Scientist: The target is a phage gp6-like head-tail connector protein from Pseudomonadota: MRLTEETVVPVASLPLDALKEHLRLGSGFALAADQDALLESHLRAAIAAIEGRVAKALVRRRFLLEMEVWRDADAQALPLAPVTSLVSVELVSPAGVASAVNPARYRLIQDQHRPRVAGTGAALPEPATGGGIRLLFEAGFSATWAGVPADLQQAVMLLAAEYYEFRHDPGTRGAGLPGAVESLIGRWRLIRVLGGGRR

The starting design is an antibody Fv, numbered sequentially along each chain: VH: QVQLVQSGAEVRKPGASVKVSCKASGDSFGATFASWVRQAPGQGLEWMGGIFLFFGLTNYAQAFQGRVTITANESTSTAYMELSSLRSEDTAIYYCARNLRFDLYLAYWGAGTLVTVSS VL: DIQMTQSPSTLSASIGDRVTITCRASEGIDDELAWYQQKPGKAPKLLIYKVDKLRSGAPSRFSGSGSGTDFTLTISSLQPDDFATYYCQQPDIYSSTFGGGTKLEIK

Here is the predicted structure of the unmutated complex.
Amino acid sequence: MRLTEETVVPVASLPLDALKEHLRLGSGFALAADQDALLESHLRAAIAAIEGRVAKALVRRRFLLEMEVWRDADAQALPLAPVTSLVSVELVSPAGVASAVNPARYRLIQDQHRPRVAGTGAALPEPATGGGIRLLFEAGFSATWAGVPADLQQAVMLLAAEYYEFRHDPGTRGAGLPGAVESLIGRWRLIRVLGGGRR
Amino acid sequence: QVQLVQSGAEVRKPGASVKVSCKASGDSFGATFASWVRQAPGQGLEWMGGIFLFFGLTNYAQAFQGRVTITANESTSTAYMELSSLRSEDTAIYYCARNLRFDLYLAYWGAGTLVTVSS
Amino acid sequence: DIQMTQSPSTLSASIGDRVTITCRASEGIDDELAWYQQKPGKAPKLLIYKVDKLRSGAPSRFSGSGSGTDFTLTISSLQPDDFATYYCQQPDIYSSTFGGGTKLEIK
């Protein structure tokens, strides 16, 4: 099972100006346009770290899931939430030829934490032995930063600020996420613990 | 080094409201979360809620939800706690506290504000 | 909604004693636990953070240990300045919880 981003978070959806303002108030830092690429890299790193901890896509974008077989042909769990649409399902032959599954054969089961793809009336179509599955979907809370849940927005901003502040002295950062960040994102992880999810 | 200065003691009647201020001075680098903790006479510490000063996200303990309002003025580095519908059980010392860097450990404390609720 | 249970609620000890105070969480908490010291009429002071990290300026006779649900504050050799009330805390943005406190008194 392999998950990849097909599209990235657009620069316009990153809270760059808000981060600049926060750093100016917290450090006396005079911001210049030549630091935009550095701050963008810290925002992208912070988003990736938080998305990995909560199994959520913050900003809506397209993802590709590649599998050799369905782990559950009755209802396949997706590795990210919230899923906003299923774009396509393809079966890949052993020779590498992709064939689209008729959209009438599958449906999205919405869930805040564990969205699934299920067959309509029958199990999901199986790929040939030695073939695979390509599932293209959109996930994320919103296309814009403002629509991301407020606590997740603040967790990203705080973590990006920490990355920037300690960029020259990594020995002062502890392993893992700061306690304030862990607390802000903790509500978004609770269902994975209760659901008995895999490590 | 962060120093926290709280507003002075208050006396109120039951049913009234009280607003306590907490101003930070000195180096507040990394200390972005302000908490309010109260202690009734002879009792333990009770966390009431907190606020991120720069982004305004507030959180309240269940016991105080609906009665407490925490606000901040970032430009003056001042946090405020307002408690409404006061009861005699609300007689306590109210502390403000600020975190240690990017964590939630309360490293800096005000001296406390005594609020007395009596008829 | 984590409950923090401290024991004992009161502890009598002599100068020079090794003192141990315990704190138990109602469910597992990561290594996010603090210990505070409070003297009468004063604000609490942070002693220990992240279970076992001594705050700068705190005496080295204080140490913390534990994991999961069970945590311990130890004073290796009790001094006169250590007679106070001690609180553990599970820090959290949404619902932080203090233990009930342990009053350490002169025997």

How does it sit?

Colleague: Against a mostly helical surface. Heavy F52, F54 and F55 cover target H22, Q154, M157, L158 and L184, while heavy CDR3 reaches E162, F166 and P178 through A180. Light CDR3 meets D151, S183 and L184. All structures and outcomes here are computed, not measured.

Scientist: Heavy D103 hydrogen-bonds to the target's G179 backbone, and light Y94 to D151. What about heavy D103E/light Y94F?

Colleague: That variant ranks worse, with no reliable pose to explain why.

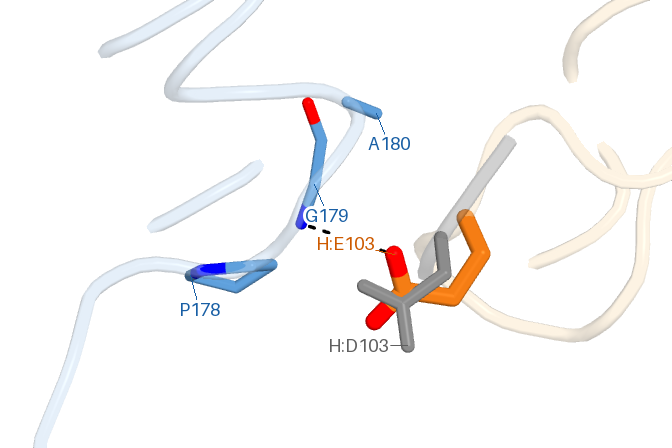
Heavy D103E near target P178, G179 and A180, with old side chain gray, new orange and target blue. Dashes in these pictures mark polar contacts in a single prediction; the text follows the consensus of the predictions, so the two can differ.

Scientist: And heavy D103E/light I93V/light Y94F? Light I93 lies against target S183 and L184, its backbone bonding to S183.

Colleague: This ranks better and becomes the baseline. Heavy E103 keeps the G179 bond and reaches P178; light F94, lacking the hydroxyl, trades D151 for greasy L184. Only I93V separates these two variants, so it matters here, though its unchanged contacts don't show how.

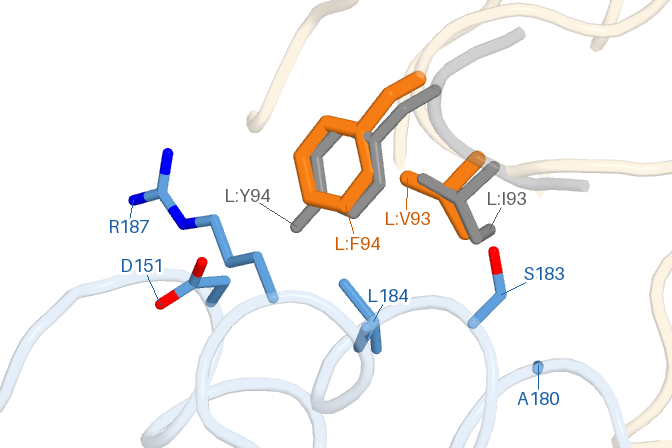
Light I93V/Y94F near target D151, S183 and L184.

Scientist: Heavy F52 touches target Q154, L158 and L184; heavy L104 touches G179 and A180. What does heavy F52I/L104F do?

Colleague: Predicted binding is far weaker, and the placement is uncertain. Either losing one ring or crowding in another could be responsible.

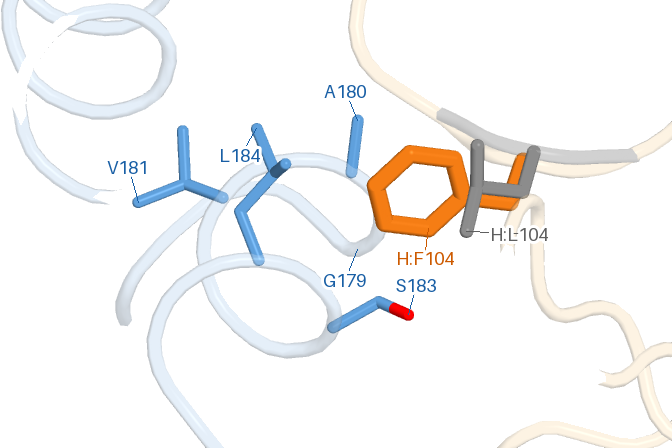
Heavy L104F, overlaid on the earlier pose, near target G179 and A180.

Scientist: How about heavy A31G/L57S? A31 has no steady contact, and L57 rests on target D151.

Colleague: Predicted affinity is higher, so both carry forward. The pose shifts: heavy S57 hydrogen-bonds to Q154, G31 grazes H22 and L158, and heavy E74 pairs with R24. Serine may suit this polar edge better than leucine, but neither replacement is isolated.

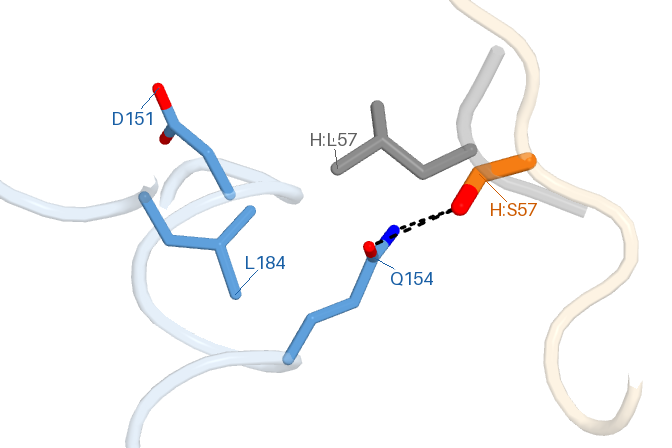
Heavy L57S near target D151 and Q154.

Scientist: Heavy G30 makes no steady contact. And G30V?

Colleague: It is predicted to boost binding and joins the baseline. Valine meets target L23 and, as the pose shifts, heavy F102 gains L158 while F55 loses it. The added nonpolar surface probably helps.

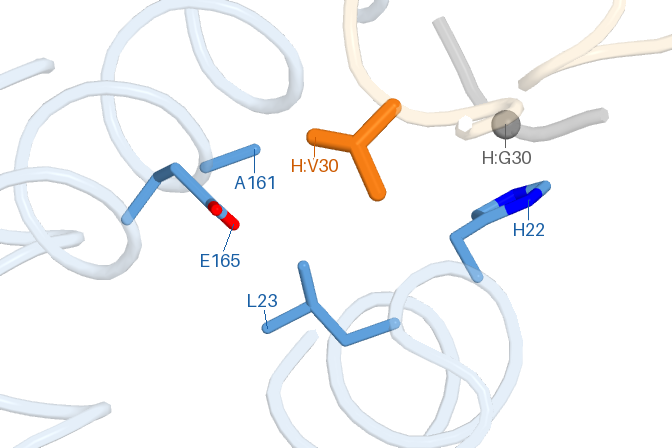
Heavy G30V near target H22, L23 and E165.

Scientist: Heavy F52 now touches target L158, A180 and L184. What happens with F52W?

Colleague: It ranks worse. Tryptophan keeps both leucines and bonds to Q154, but loses A180 in a shifted pose. This spot may fit phenylalanine's shape best.

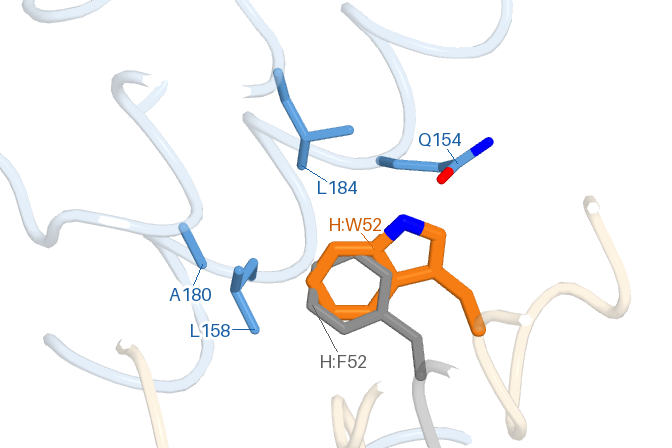
Heavy F52W near target Q154, L158, A180 and L184.

Scientist: Consider heavy F29S/F102W. F29 only brushes target R24. F102 nestles among L158, A161, E162, E165, F166 and P178, and bonds backbone to backbone with A180.

Colleague: Predicted affinity is much lower, with no dependable pose. Tryptophan might overfill that pocket, but either replacement could be the cause.

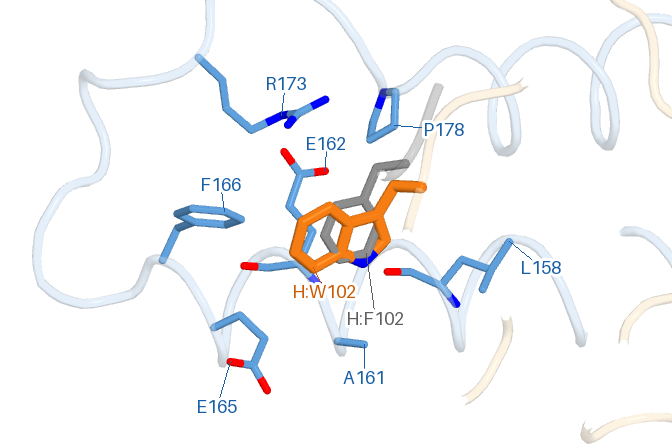
Heavy F102W near target L158, E162, F166 and P178.

Scientist: What about heavy F29H alone, at that same light contact with R24?

Colleague: It ranks far worse, again without a trustworthy pose. So slight a contact doesn't explain that; F29 may support its own loop. F29S could therefore account for the previous result too.

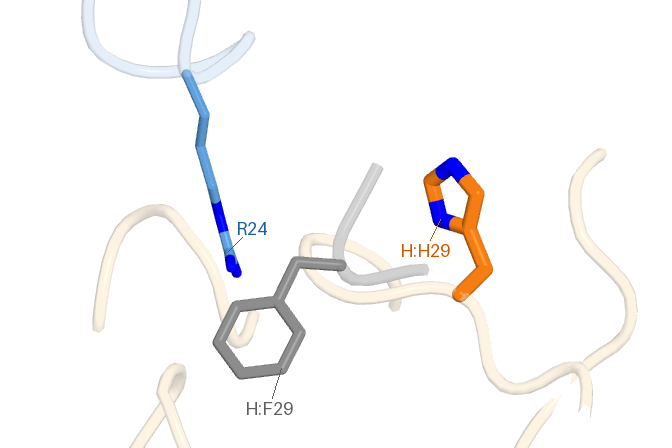
Heavy F29H, overlaid on the earlier pose, near target R24.

Scientist: And heavy F102V/light D92F? F102 occupies that pocket, and D92 hydrogen-bonds to target S183.

Colleague: The pair is predicted to diminish binding sharply. The pose shifts, and valine keeps the A180 bond but rests only on E162 and P178. Light F92 touches S183 without bonding. An underfilled pocket and the lost hydrogen bond may both contribute.

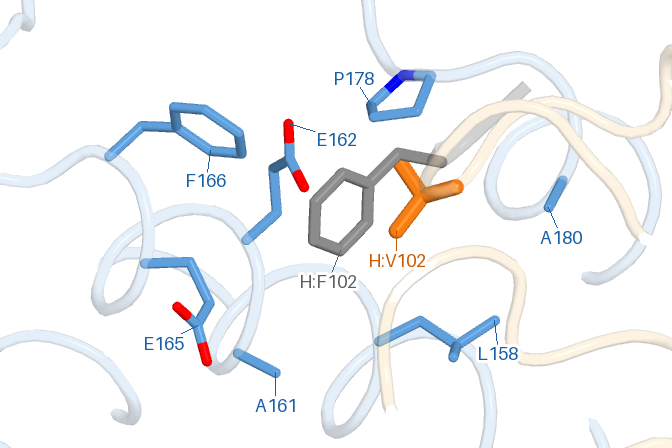
Heavy F102V near target E162, P178 and A180.

Scientist: Heavy F55 lies on target Q154 and M157. How does heavy F55W/F102W fare, enlarging both it and the pocket ring?

Colleague: It ranks far worse, and no clear pose emerges. One or both sites may lack the room.

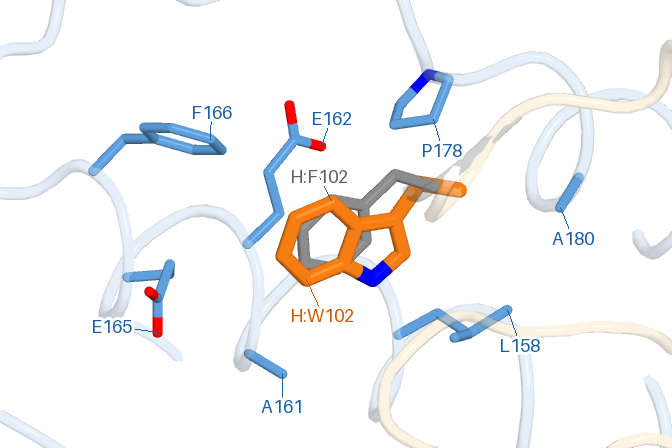
Heavy F102W near target L158, A161, F166 and P178.

Scientist: Take heavy S57K/heavy F102K/light D92T, changing the partners of target Q154, the pocket and S183.

Colleague: Predicted binding is much weaker, with the pose unresolved. Despite nearby glutamates, lysine may be a poor fit for a partly nonpolar pocket, though the three effects can't be separated.

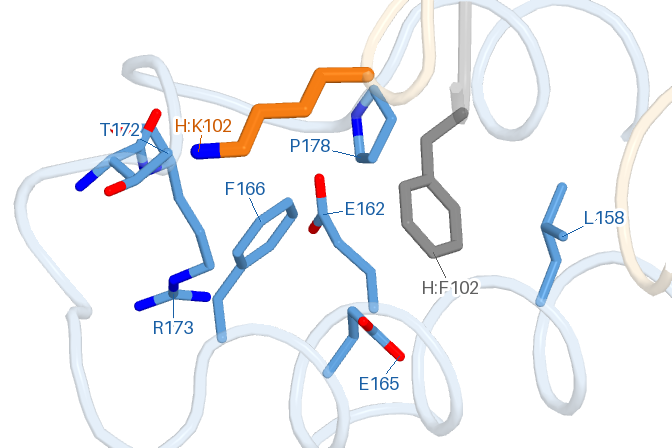
Heavy F102K, overlaid on the earlier pose, near target E162, E165 and F166.

Scientist: What of heavy F55V/heavy F102Y/light D92N, at the contacts with Q154 and M157, the pocket and S183?

Colleague: Predicted affinity falls steeply, and there is no credible pose. Reduced bulk, an added hydroxyl or a lost charge could each matter.

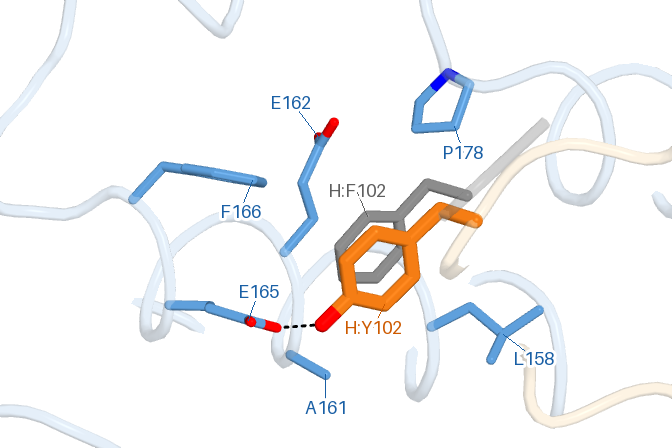
Heavy F102Y near target L158, E162 and F166.

Scientist: Heavy F54 rests on target H22 and bonds to it through the backbone; light F94 rests on L184. And heavy F54Y/light F94I?

Colleague: That ranks far worse. Tyrosine still touches H22 but loses the bond, while isoleucine leaves L184 and merely skims S183. Loosening both sides of the interface is a plausible cause.

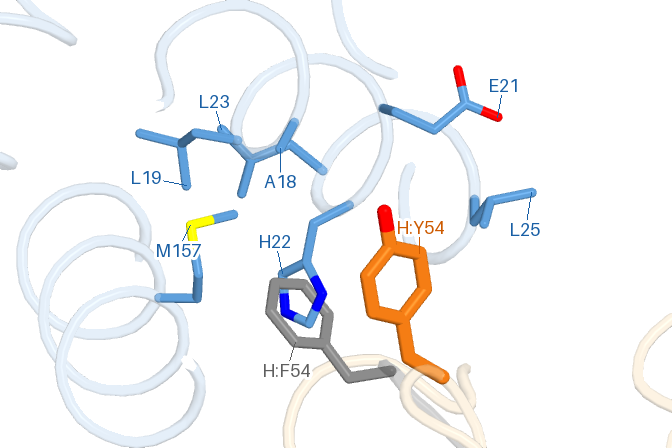
Heavy F54Y near target H22, L23 and M157.

Scientist: Heavy T32 has no steady target contact. What does T32V do?

Colleague: Predicted binding is stronger, making this the baseline. Valine has no steady contact either, and heavy F52 loses A180, so the contacts don't explain the gain.

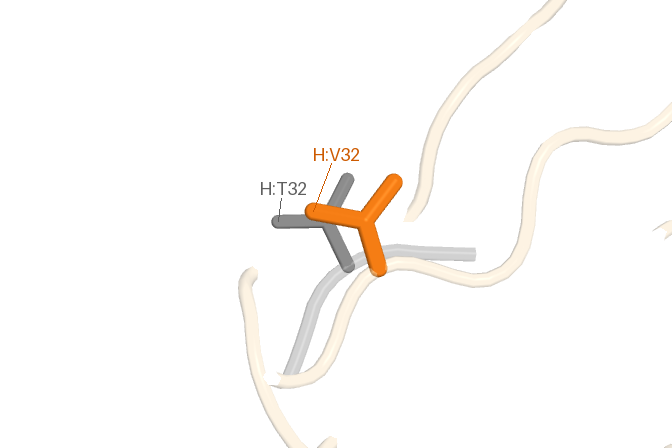
Heavy T32V, with no target residue close enough to draw.

Scientist: And heavy A34L/light K53N? Neither position steadily touches the target.

Colleague: The variant ranks better, and both stay. They still make no steady contact, but heavy F102 gains a backbone bond with G179, and heavy L104 reaches S183. One or both may help position heavy CDR3.

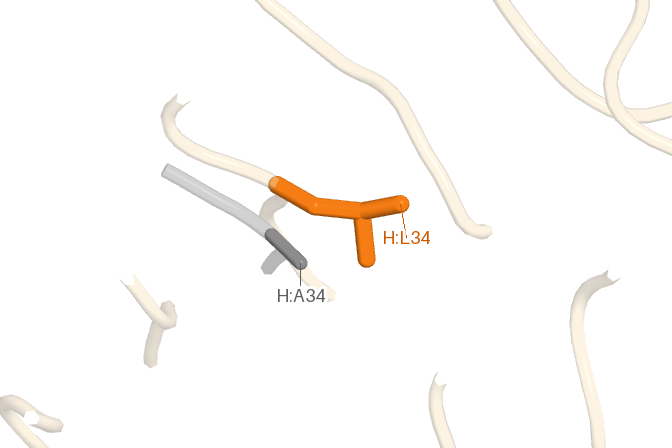
Heavy A34L, with no target residue close enough to draw.

Scientist: How about heavy L53P/light V51A/light D52S, also without steady contacts?

Colleague: Predicted affinity is about the same, so the baseline stands. None of the new residues engages the target.

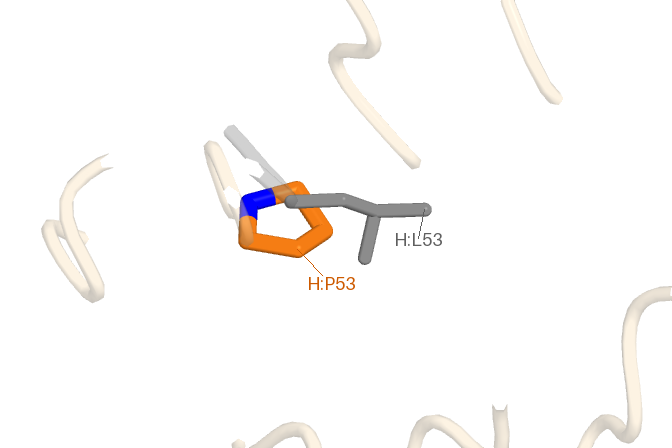
Heavy L53P, with no target residue close enough to draw.

Scientist: Heavy T58 lacks a steady contact too. And T58A?

Colleague: The ranking hardly moves, and it isn't kept. Alanine likewise finds no target partner.

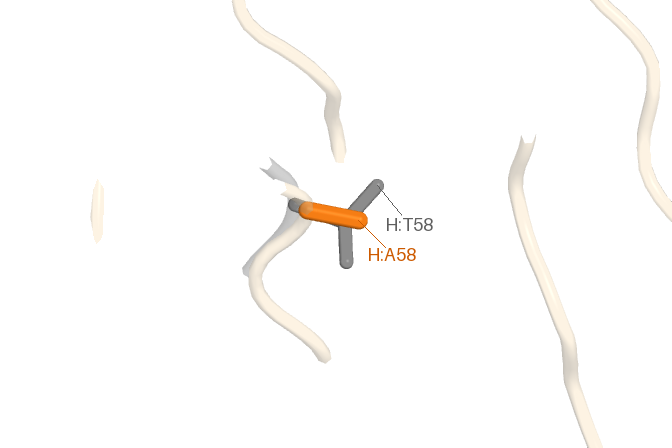
Heavy T58A, with no target residue close enough to draw.

Scientist: Which design is best overall?

Colleague: The one with heavy G30V/A31G/T32V/A34L/L57S/D103E and light K53N/I93V/Y94F. It ranks far better than the start, with a confidently predicted interface: VH: QVQLVQSGAEVRKPGASVKVSCKASGDSFVGVFLSWVRQAPGQGLEWMGGIFLFFGSTNYAQAFQGRVTITANESTSTAYMELSSLRSEDTAIYYCARNLRFELYLAYWGAGTLVTVSS VL: DIQMTQSPSTLSASIGDRVTITCRASEGIDDELAWYQQKPGKAPKLLIYKVDNLRSGAPSRFSGSGSGTDFTLTISSLQPDDFATYYCQQPDVFSSTFGGGTKLEIK

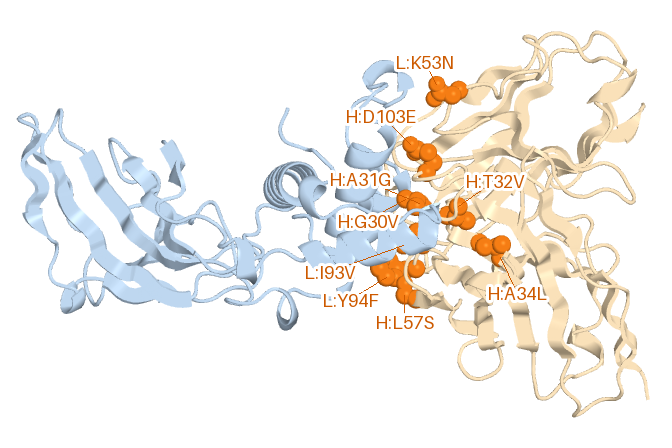
The final complex, target pale blue and binder pale orange, with changed side chains as orange spheres.

Scientist: So what does this target want from a binder?

Colleague: The predictions favor phenylalanines on its helices: heavy F102 among L158, A161, E162, F166 and P178, heavy F54 and F55 around H22 and M157, and heavy F52 and light F94 on L184. Compact nonpolar side chains complete the cover, with heavy V30 now against E165, and heavy L104 and light V93 against S183.

Around these, the best model has hydrogen bonds from heavy S57 to Q154, light D92 to S183, heavy E103 to G179, and heavy F102's backbone to G179 and A180. Salt bridges join heavy R101 to E165 and light D30 to R189.

The predictions argue against resizing those rings or making them polar, and against replacing light D92, although most of that evidence comes from combined replacements. They also favor keeping heavy F29 and valine at heavy 32, so a residue with little or no target contact can still matter.